How does a nanobody grip a surface where oily side chains lie right beside charged ones? That was the problem posed by this site on a PRD domain protein from Lactobacillus, whose helices and loops mix methionines, leucines and isoleucines with acids and bases. All the structures here were computed, and the outcomes reflect predictions about the interface, not binding measurements.

The target sequence was: MWSFLMQKQTKNKLNMLLQAGKINDLDVEFLNEIDNDLSKYDDGNKEEMLLIHVAMTISRQRNNEMIDVMPADLWQQIENKPVFQRAKQYWLEKKAKSPIILSKDEDQYIIMHIVNVLSKGGH

The starting nanobody was: AVQLQASGGGFVQPGGSLRLSCAASGFSFRLLNFGWFRQAPGKEREFVSAISNSGDRTYYADSVKGRFTISRDNSKNTVYLQMNSLRAEDTATYYCAAHLFPGRLTSEQEFYMYWGQGTQVTVSS

Modelled complex:
């Protein structure tokens, strides 16, 4: 069961991945924890991208799919954001609770999405 | 949010050409893979073409290979579909769609999480 706080369109997209067998019920629990932590910082659009990306990361890892390193110039822009250290610390701590071990190569992309969520947070 | 706006549809005679555009905003364009899909009245939506975030990989449905060319211009945040040698069976509403890179370039529509409204292409004499 998806988190109470999660937006309907996000639930619909994640359910498509669940029903297609790309993620499983333990992954749902992990994604709900992220949503519970971060939904208050965004009105849903950037958090949706984060959650879908994490779901796709889990799917790639189970299929042993490799990814390209993030372009260095884009990563440098992310590292320069005021919330970068918060986003990095959050992800490295949360990652340990993932149902499967996630590749270090995914960290930059996930941290970017968390930076995006935190950069526009608050009202 | 990723916002996609398809345009450039119209009426054209068989054998003619059209170029569709898909303008993207709301996320880093260089981190999006794009696809074109189409749906004729009464038919299922079908894959047409896809392009990777860097543009170095492209994918085409067999029915359009050699006639359609997908491209992207990162300076304009826009994806294009050049449609040549158009046929009556190409008549459809054309939709652009996006999914997040790094993801494998795919023809499977369930992986495309963001969709434009569509633009009508009508090929008739």
């Amino acid at each position: 069961m998806w988190s109470f706080l999660m937006q309907k369109q996000t639930k619909n997209k994640l359910n498509m991945l669940l029903q297609a067998g790309k993620i499983n019920d333990l992954d749902v629990e992990f994604l709900n924890e992220i949503d519970n932590d971060l939904s208050k910082y965004d009105d849903g659009n950037k958090e949706e991208m984060l959650l879908i990306h994490v779901a796709m990361t889990i799917s790639r890892q189970r299929n042993n799919e490799m990814i390209d390193v993030m372009p260095a110039d884009l990563w440098q822009q992310i590292e320069n954001k005021p919330v970068f250290q918060r986003a990095k610390q959050y992800w490295l701590e949360k990652k340990a609770k993932s149902p499967i071990i996630l590749s270090k190569d995914e960290d930059q992309y996930i941290i970017m999405h968390i930076v995006n969520v935190l950069s526009k947070g608050g009202h | 949010a990723v916002q996609l706006q398809a345009s450039g549809g119209g009426f054209v005679q068989p054998g003619g050409s059209l170029r569709l555009s898909c303008a993207a905003s709301g996320f880093s364009f260089r981190l999006l893979n794009f696809g074109w899909f189409r749906q004729a009245p009464g038919k299922e939506r079908e894959f047409v073409s896809a392009i990777s975030n860097s543009g170095d990989r492209t994918y085409y449905a067999d029915s359009v290979k050699g006639r359609f060319t997908i491209s992207r211009d990162n300076s304009k945040n826009t994806v294009y579909l050049q449609m040549n040698s158009l046929r009556a069976e190409d008549t459809a509403t054309y939709y652009c769609a996006a999914h997040l890179f790094p993801g494998r370039l795919t023809s499977e529509q369930e992986f495309y999480m963001y969709w434009g409204q569509g633009t009508q292409v009508t090929v008739s004499s």

Residues are numbered sequentially along each chain, not by an antibody scheme. In the starting model, the binder's CDR1 lay against target M49, L74 and M112, while CDR3 stretched from the helix bearing target K13 to the loop around target D68. Each variant was made from, and compared with, the best design so far, which I'll call the parent sequence.

Let's begin with R30P+F101K+P102F, which sharply decreased predicted affinity. Binder R30 had formed a salt bridge with target D73, F101 had rested on target D68 and Y109, and P102 had nestled among target H53, I67 and Y109. The variant could not be placed reliably. A lost charge pair or crowding at 102 could have been responsible, but the effects were not separable.

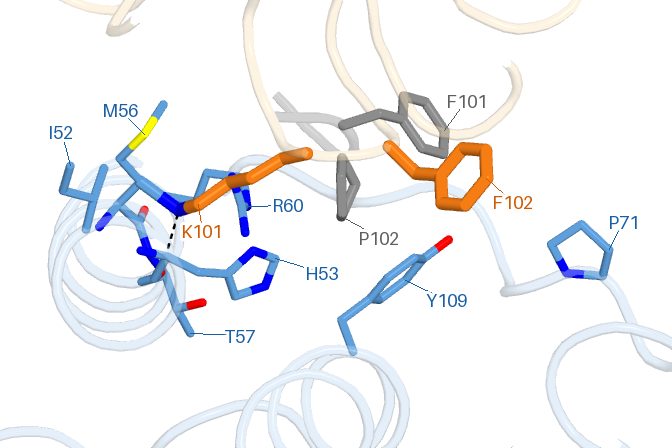
Binder P102F and F101K near target H53, R60 and Y109, with old side chains gray, new ones orange and target residues blue. The close-ups each come from a single predicted structure, whose polar contacts are dashed; only those that persist from model to model count as bonds in the text.

G55E+R104P was expected to hurt binding. Binder G55, in CDR2, had no lasting contact, whereas R104 had paired with target E65. Proline cannot make that salt bridge and also restricts the backbone, although without a trustworthy model the new glutamate remained a suspect too.

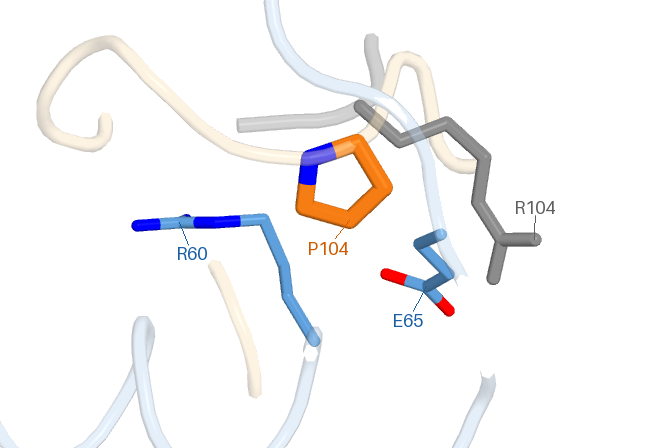
Binder R104P beside target R60 and E65.

With Y114R alone, predicted affinity decreased. The binder's tyrosine had only grazed target K13, E48, M49 and I52, and the arginine variant had no dependable pose. Such light contacts did not readily explain the loss.

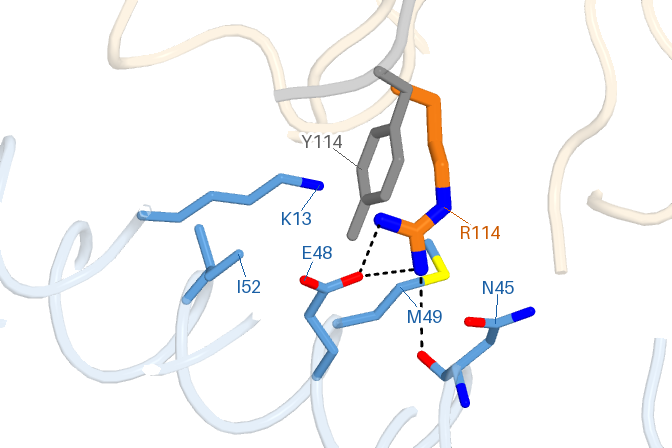
Binder Y114R among target K13, E48, M49 and I52.

F27W+E110D left predicted affinity about the same. Binder F27 had lain against target M49 and H113; the larger tryptophan kept target M49 and reached K46 and N116. Shortening binder E110 removed a faint touch on target M16, and binder M113 lost its backbone hydrogen bond to target K13. Gains and losses apparently balanced, and the parent sequence stayed.

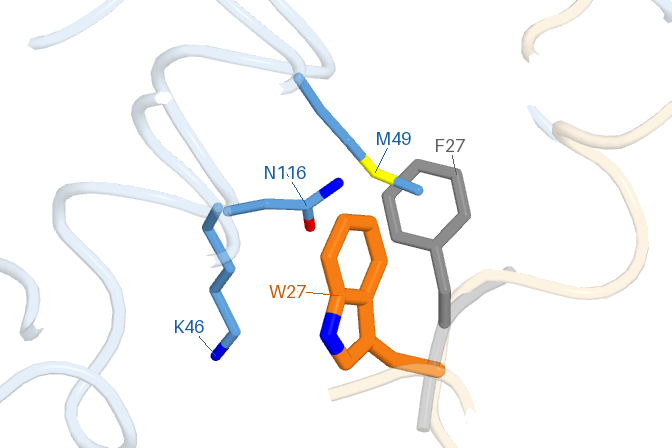
Binder F27W near target K46, M49 and N116, with the old binder laid onto the new pose.

Next came F101D+P102G, and predicted affinity increased. Binder position 101 traded its aromatic contacts with target D68 and Y109 for a salt bridge to target R60 and contact with M56. At binder 102, glycine gave up proline's packing but made a main-chain hydrogen bond with the backbone of target D68. A more flexible loop may have allowed these polar pairings. Both substitutions entered the parent sequence.

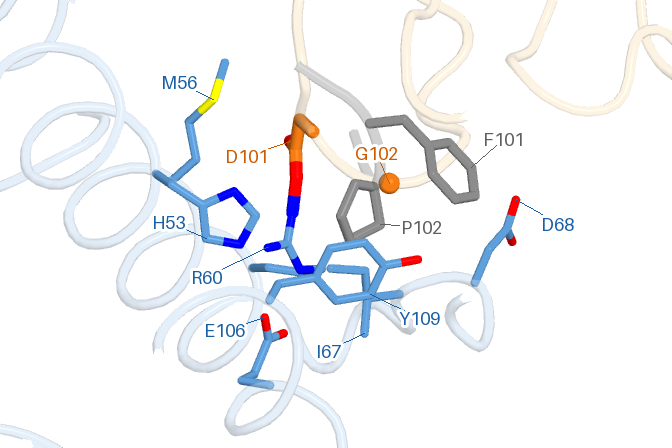
Binder F101D and P102G near target M56, R60, D68 and Y109.

E110L+M113R was expected to hurt badly. Binder E110 had leaned on target A20, while M113 had fitted against target K13, L17 and I52. No reliable complex emerged. Arginine would bring a positive charge to a largely hydrophobic patch beside a lysine, a plausible mismatch, though the leucine may have contributed.

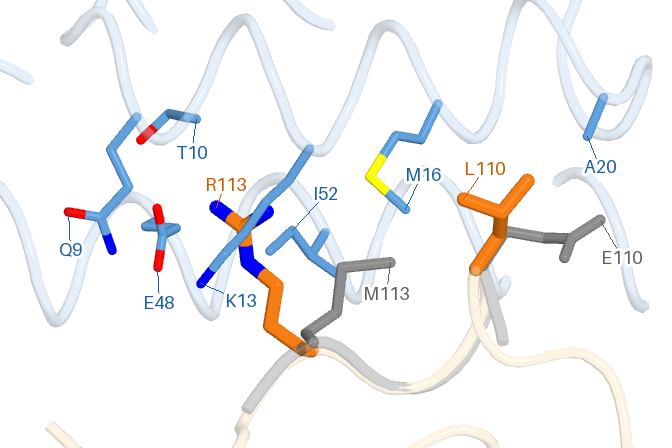
Binder M113R and E110L, laid onto the earlier pose, near target K13, A20 and I52.

For L31E+F111H, predicted affinity fell steeply. Binder L31 had covered target L74 and M112, and F111 had lain along target K22. Both replacements were more polar, and the pose became uncertain. Burying a carboxylate against leucine and methionine costs hydration and offers no partner in return, which could explain part of the loss.

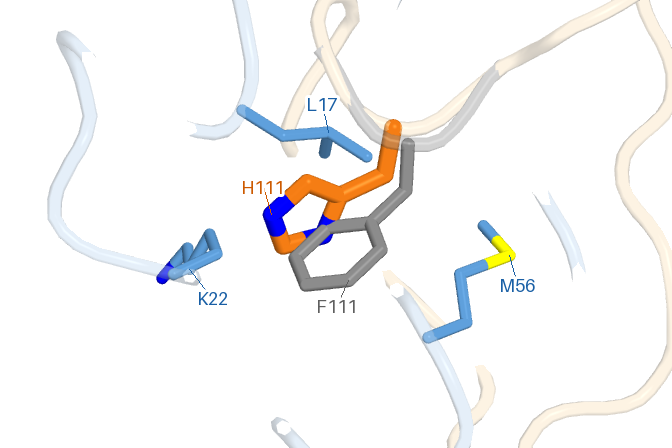
Binder F111H, laid onto the earlier pose, near target L17, K22 and M56.

R30Y+R104N decreased predicted affinity. It removed the binder arginines that had paired with target D73 and E65, and gave no convincing pose. Binder R104 had also sat near the like charge of target R60, but any relief of that repulsion seemed insufficient to compensate.

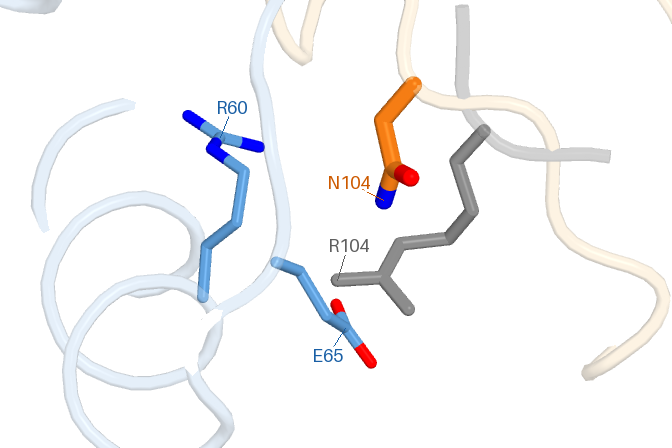
Binder R104N alongside target R60 and E65.

G103R made essentially no difference to predicted affinity. The binder's glycine had just brushed target D68, whereas arginine formed a salt bridge with it and rested on target M66. Elsewhere, however, binder E108 lost its salt bridge to target K22. A new charge pair need not be a net gain, and this one was not kept.

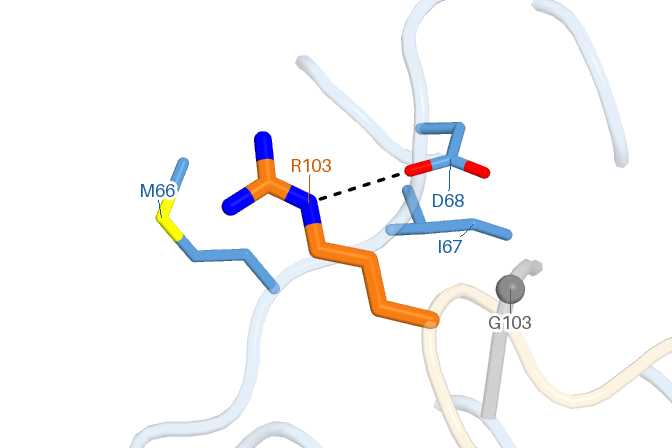
Binder G103R beside target M66, I67 and D68.

D101G+G102P+F111L was expected to help. Binder 101 surrendered its salt bridge, but the restored P102 again fitted against target I67 and Y109, its backbone hydrogen-bonding to target R60. Binder L111 kept the contact with target K22 and added M56. Better nonpolar packing may have outweighed the lost charge pair, though no substitution could claim the credit alone. All three were carried forward.

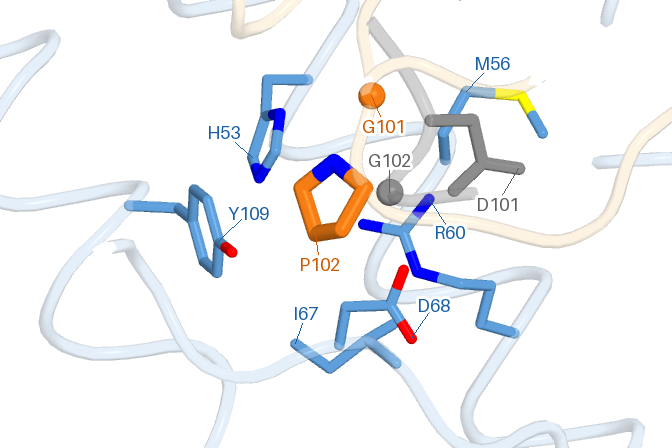
Binder G102P and D101G near target H53, R60, I67 and Y109.

With F34I, predicted affinity increased greatly. Yet neither side chain at this CDR1 position made steady contact with the target. The differences lay elsewhere: binder F27 gained target M112, binder Y114 gained target I52, and binder P102 switched its backbone hydrogen bond from target R60 to the backbone of D68. I would infer that isoleucine altered the nanobody's own packing and so repositioned its loops. This became the parent sequence.

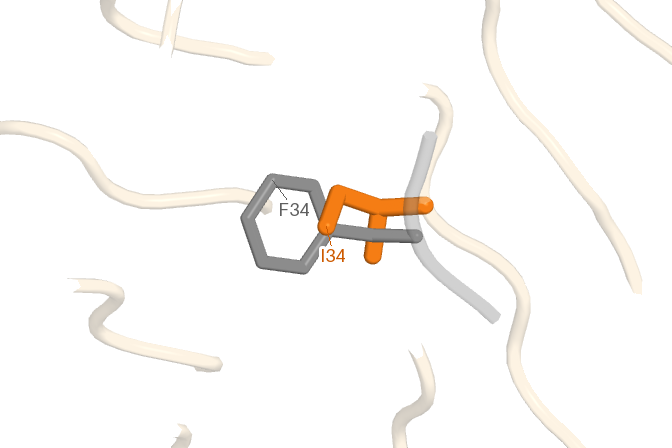
Binder F34I, with no target residue close enough to be drawn.

R30Q+M113D brought a large decrease in predicted affinity, and no credible pose. Glutamine lacked the charge with which binder R30 had engaged target D73. Aspartate at binder 113, though near target K13, was probably too short and polar to replace methionine against target L17 and I52.

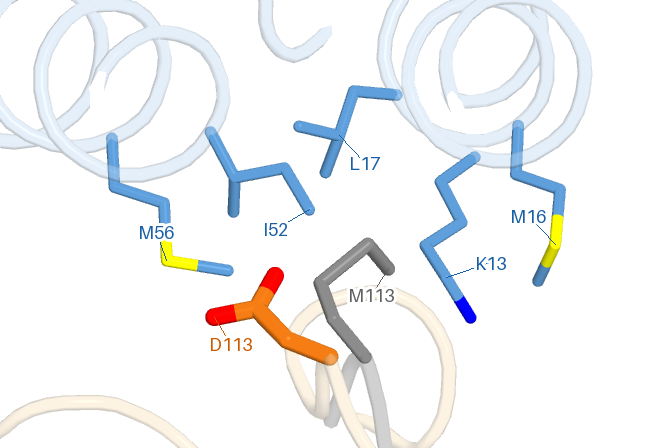
Binder M113D, laid onto the earlier pose, near target K13, L17 and I52.

R30Y+E108T was expected to hurt considerably. Binder Y30 found target L74 and M112, but the salt bridge to target D73 was gone, as was the one from binder E108 to target K22. The whole pose shifted, and binder P102 lost its hydrogen bond to target D68. Those charge pairs, on separate binder loops, may together have helped hold the nanobody in register.

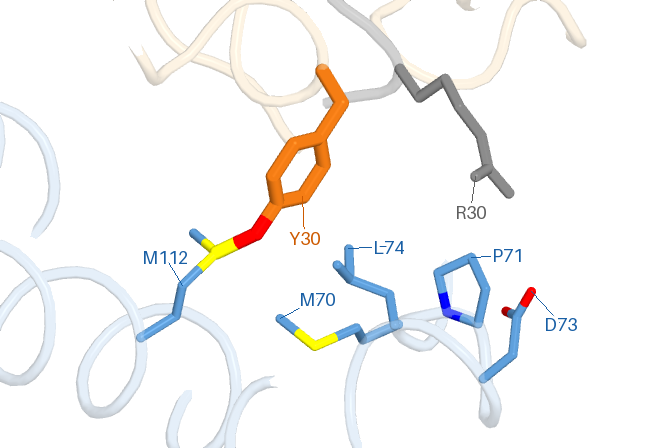
Binder R30Y near target P71, D73, L74 and M112.

Predicted affinity dropped sharply with L31M+P102M+Y114R. Binder L31 had been surrounded by target M70, L74, Y109 and M112, and binder P102 had fitted against target I67 and Y109. Binder Y114 had by now acquired a hydrogen bond to target E48. The variant could not be positioned with confidence. Since Y114R alone had already been unfavorable, the cost of the two flexible methionines remained unclear.

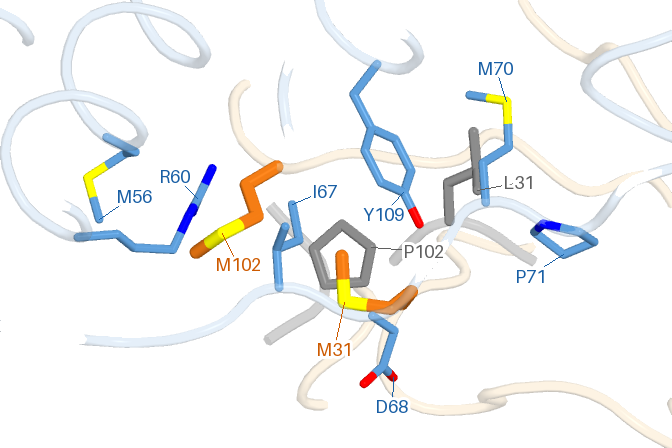
Binder L31M and P102M near target I67, M70, P71 and Y109.

S28P+H99I increased predicted affinity. Binder 28 had no persistent target contact before or after, and I99 touched target M56 more lightly than histidine had. Binder L31 gained target P71, while binder R30 lost target L74. These contacts did little to explain the gain; proline and branched isoleucine may have steadied the loops. Both substitutions joined the parent sequence.

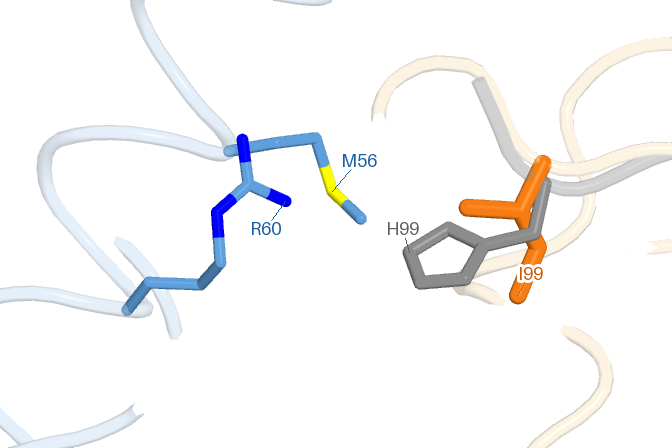
Binder H99I beside target M56 and R60.

After R30K, predicted affinity was roughly unchanged. The binder's lysine lost arginine's contact with target P71 but preserved the salt bridge to target D73, suggesting that positive charge mattered more here than exact shape. The parent sequence kept arginine.

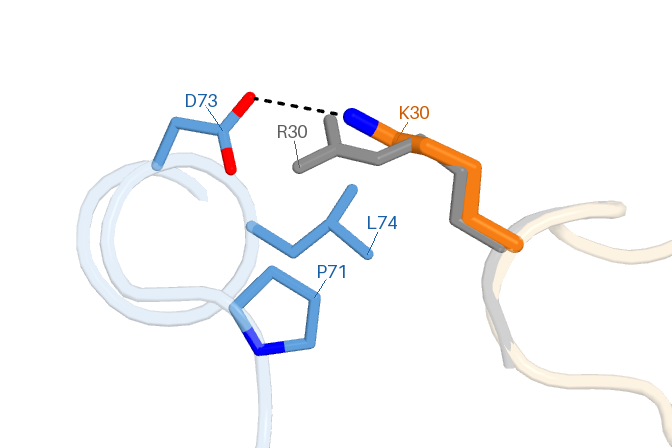
Binder R30K near target P71, D73 and L74.

G101F+P102G+M113F was expected to hurt severely. Binder F101 reached target H53 and H113, but G102 only skimmed target I67 and D68, without proline's packing or backbone hydrogen bond. Binder F113 retained methionine's neighbors yet lost the backbone hydrogen bond to target K13. Glycine at 102 had appeared in a favorable variant beside aspartate, so its effect probably depended on context, and the new rings may have displaced the loop.

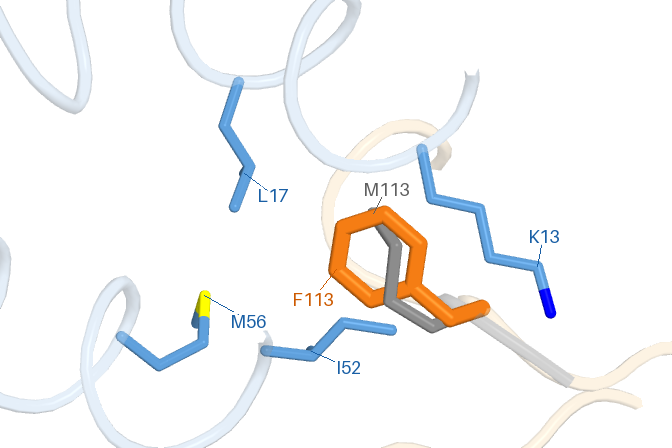
Binder M113F among target K13, L17, I52 and M56.

F27R+L31D greatly decreased predicted affinity. Binder F27 had covered target M49, M112 and H113, and binder L31 the adjoining patch around target M70, L74 and Y109. There was no reliable pose to inspect, but charged groups would be costly to bury on this mostly nonpolar surface.

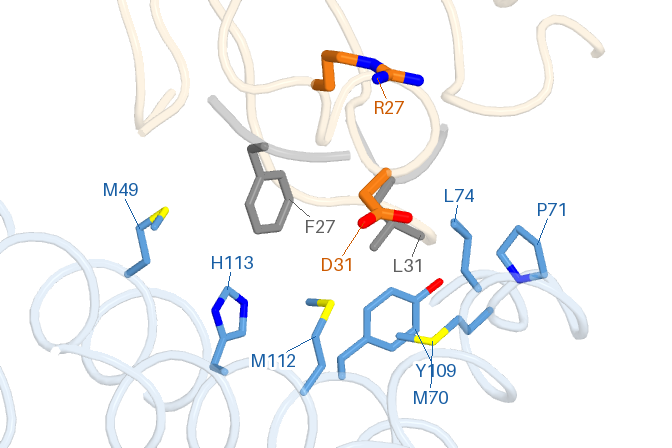
Binder L31D and F27R, laid onto the earlier pose, near target M49, L74, Y109 and M112.

The best design overall carried S28P+F34I+H99I+F101G+F111L relative to the start, with a confidently modelled interface and much higher predicted affinity. Its sequence was: AVQLQASGGGFVQPGGSLRLSCAASGFPFRLLNIGWFRQAPGKEREFVSAISNSGDRTYYADSVKGRFTISRDNSKNTVYLQMNSLRAEDTATYYCAAILGPGRLTSEQELYMYWGQGTQVTVSS

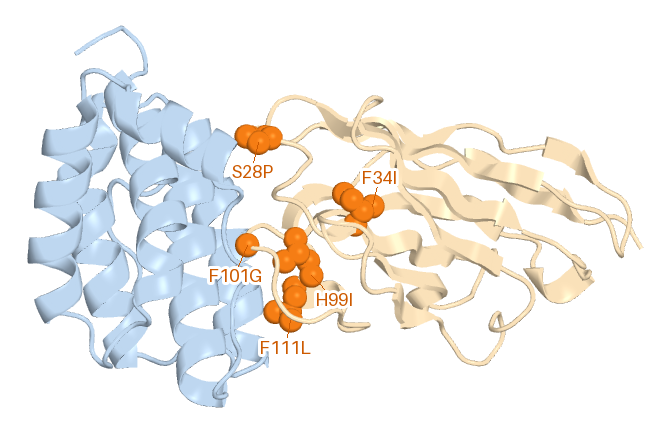
The whole final complex, with the target pale blue, the binder pale orange and side chains that differ from the start as orange spheres.

So what did this target want from a binder? The predictions favored hydrophobic side chains on its nonpolar patches: an aromatic ring at binder 27 over target M49, leucine at 31 against target L74 and M112, leucines at 100 and 111 against target I52 and M56 respectively, and methionine at 113 against target L17 and I52. Tyrosine at binder 114 combined packing with a hydrogen bond to target E48. Around these, the favored design matched charges, with arginine or lysine at binder 30 for target D73, and binder R57, R104 and E108 for target D68, E65 and K22.

The predictions also favored a compact glycine-proline pair at binder 101 and 102, the combination of P28 and I99, and especially isoleucine at 34, which seemed to act through the nanobody's own structure. They argued against arginine at binder 114 and, on the less direct evidence of combined substitutions, against charges at 27, 31 or 113, bulky residues at 102, and stripping away the salt bridges to target D73, E65 and K22.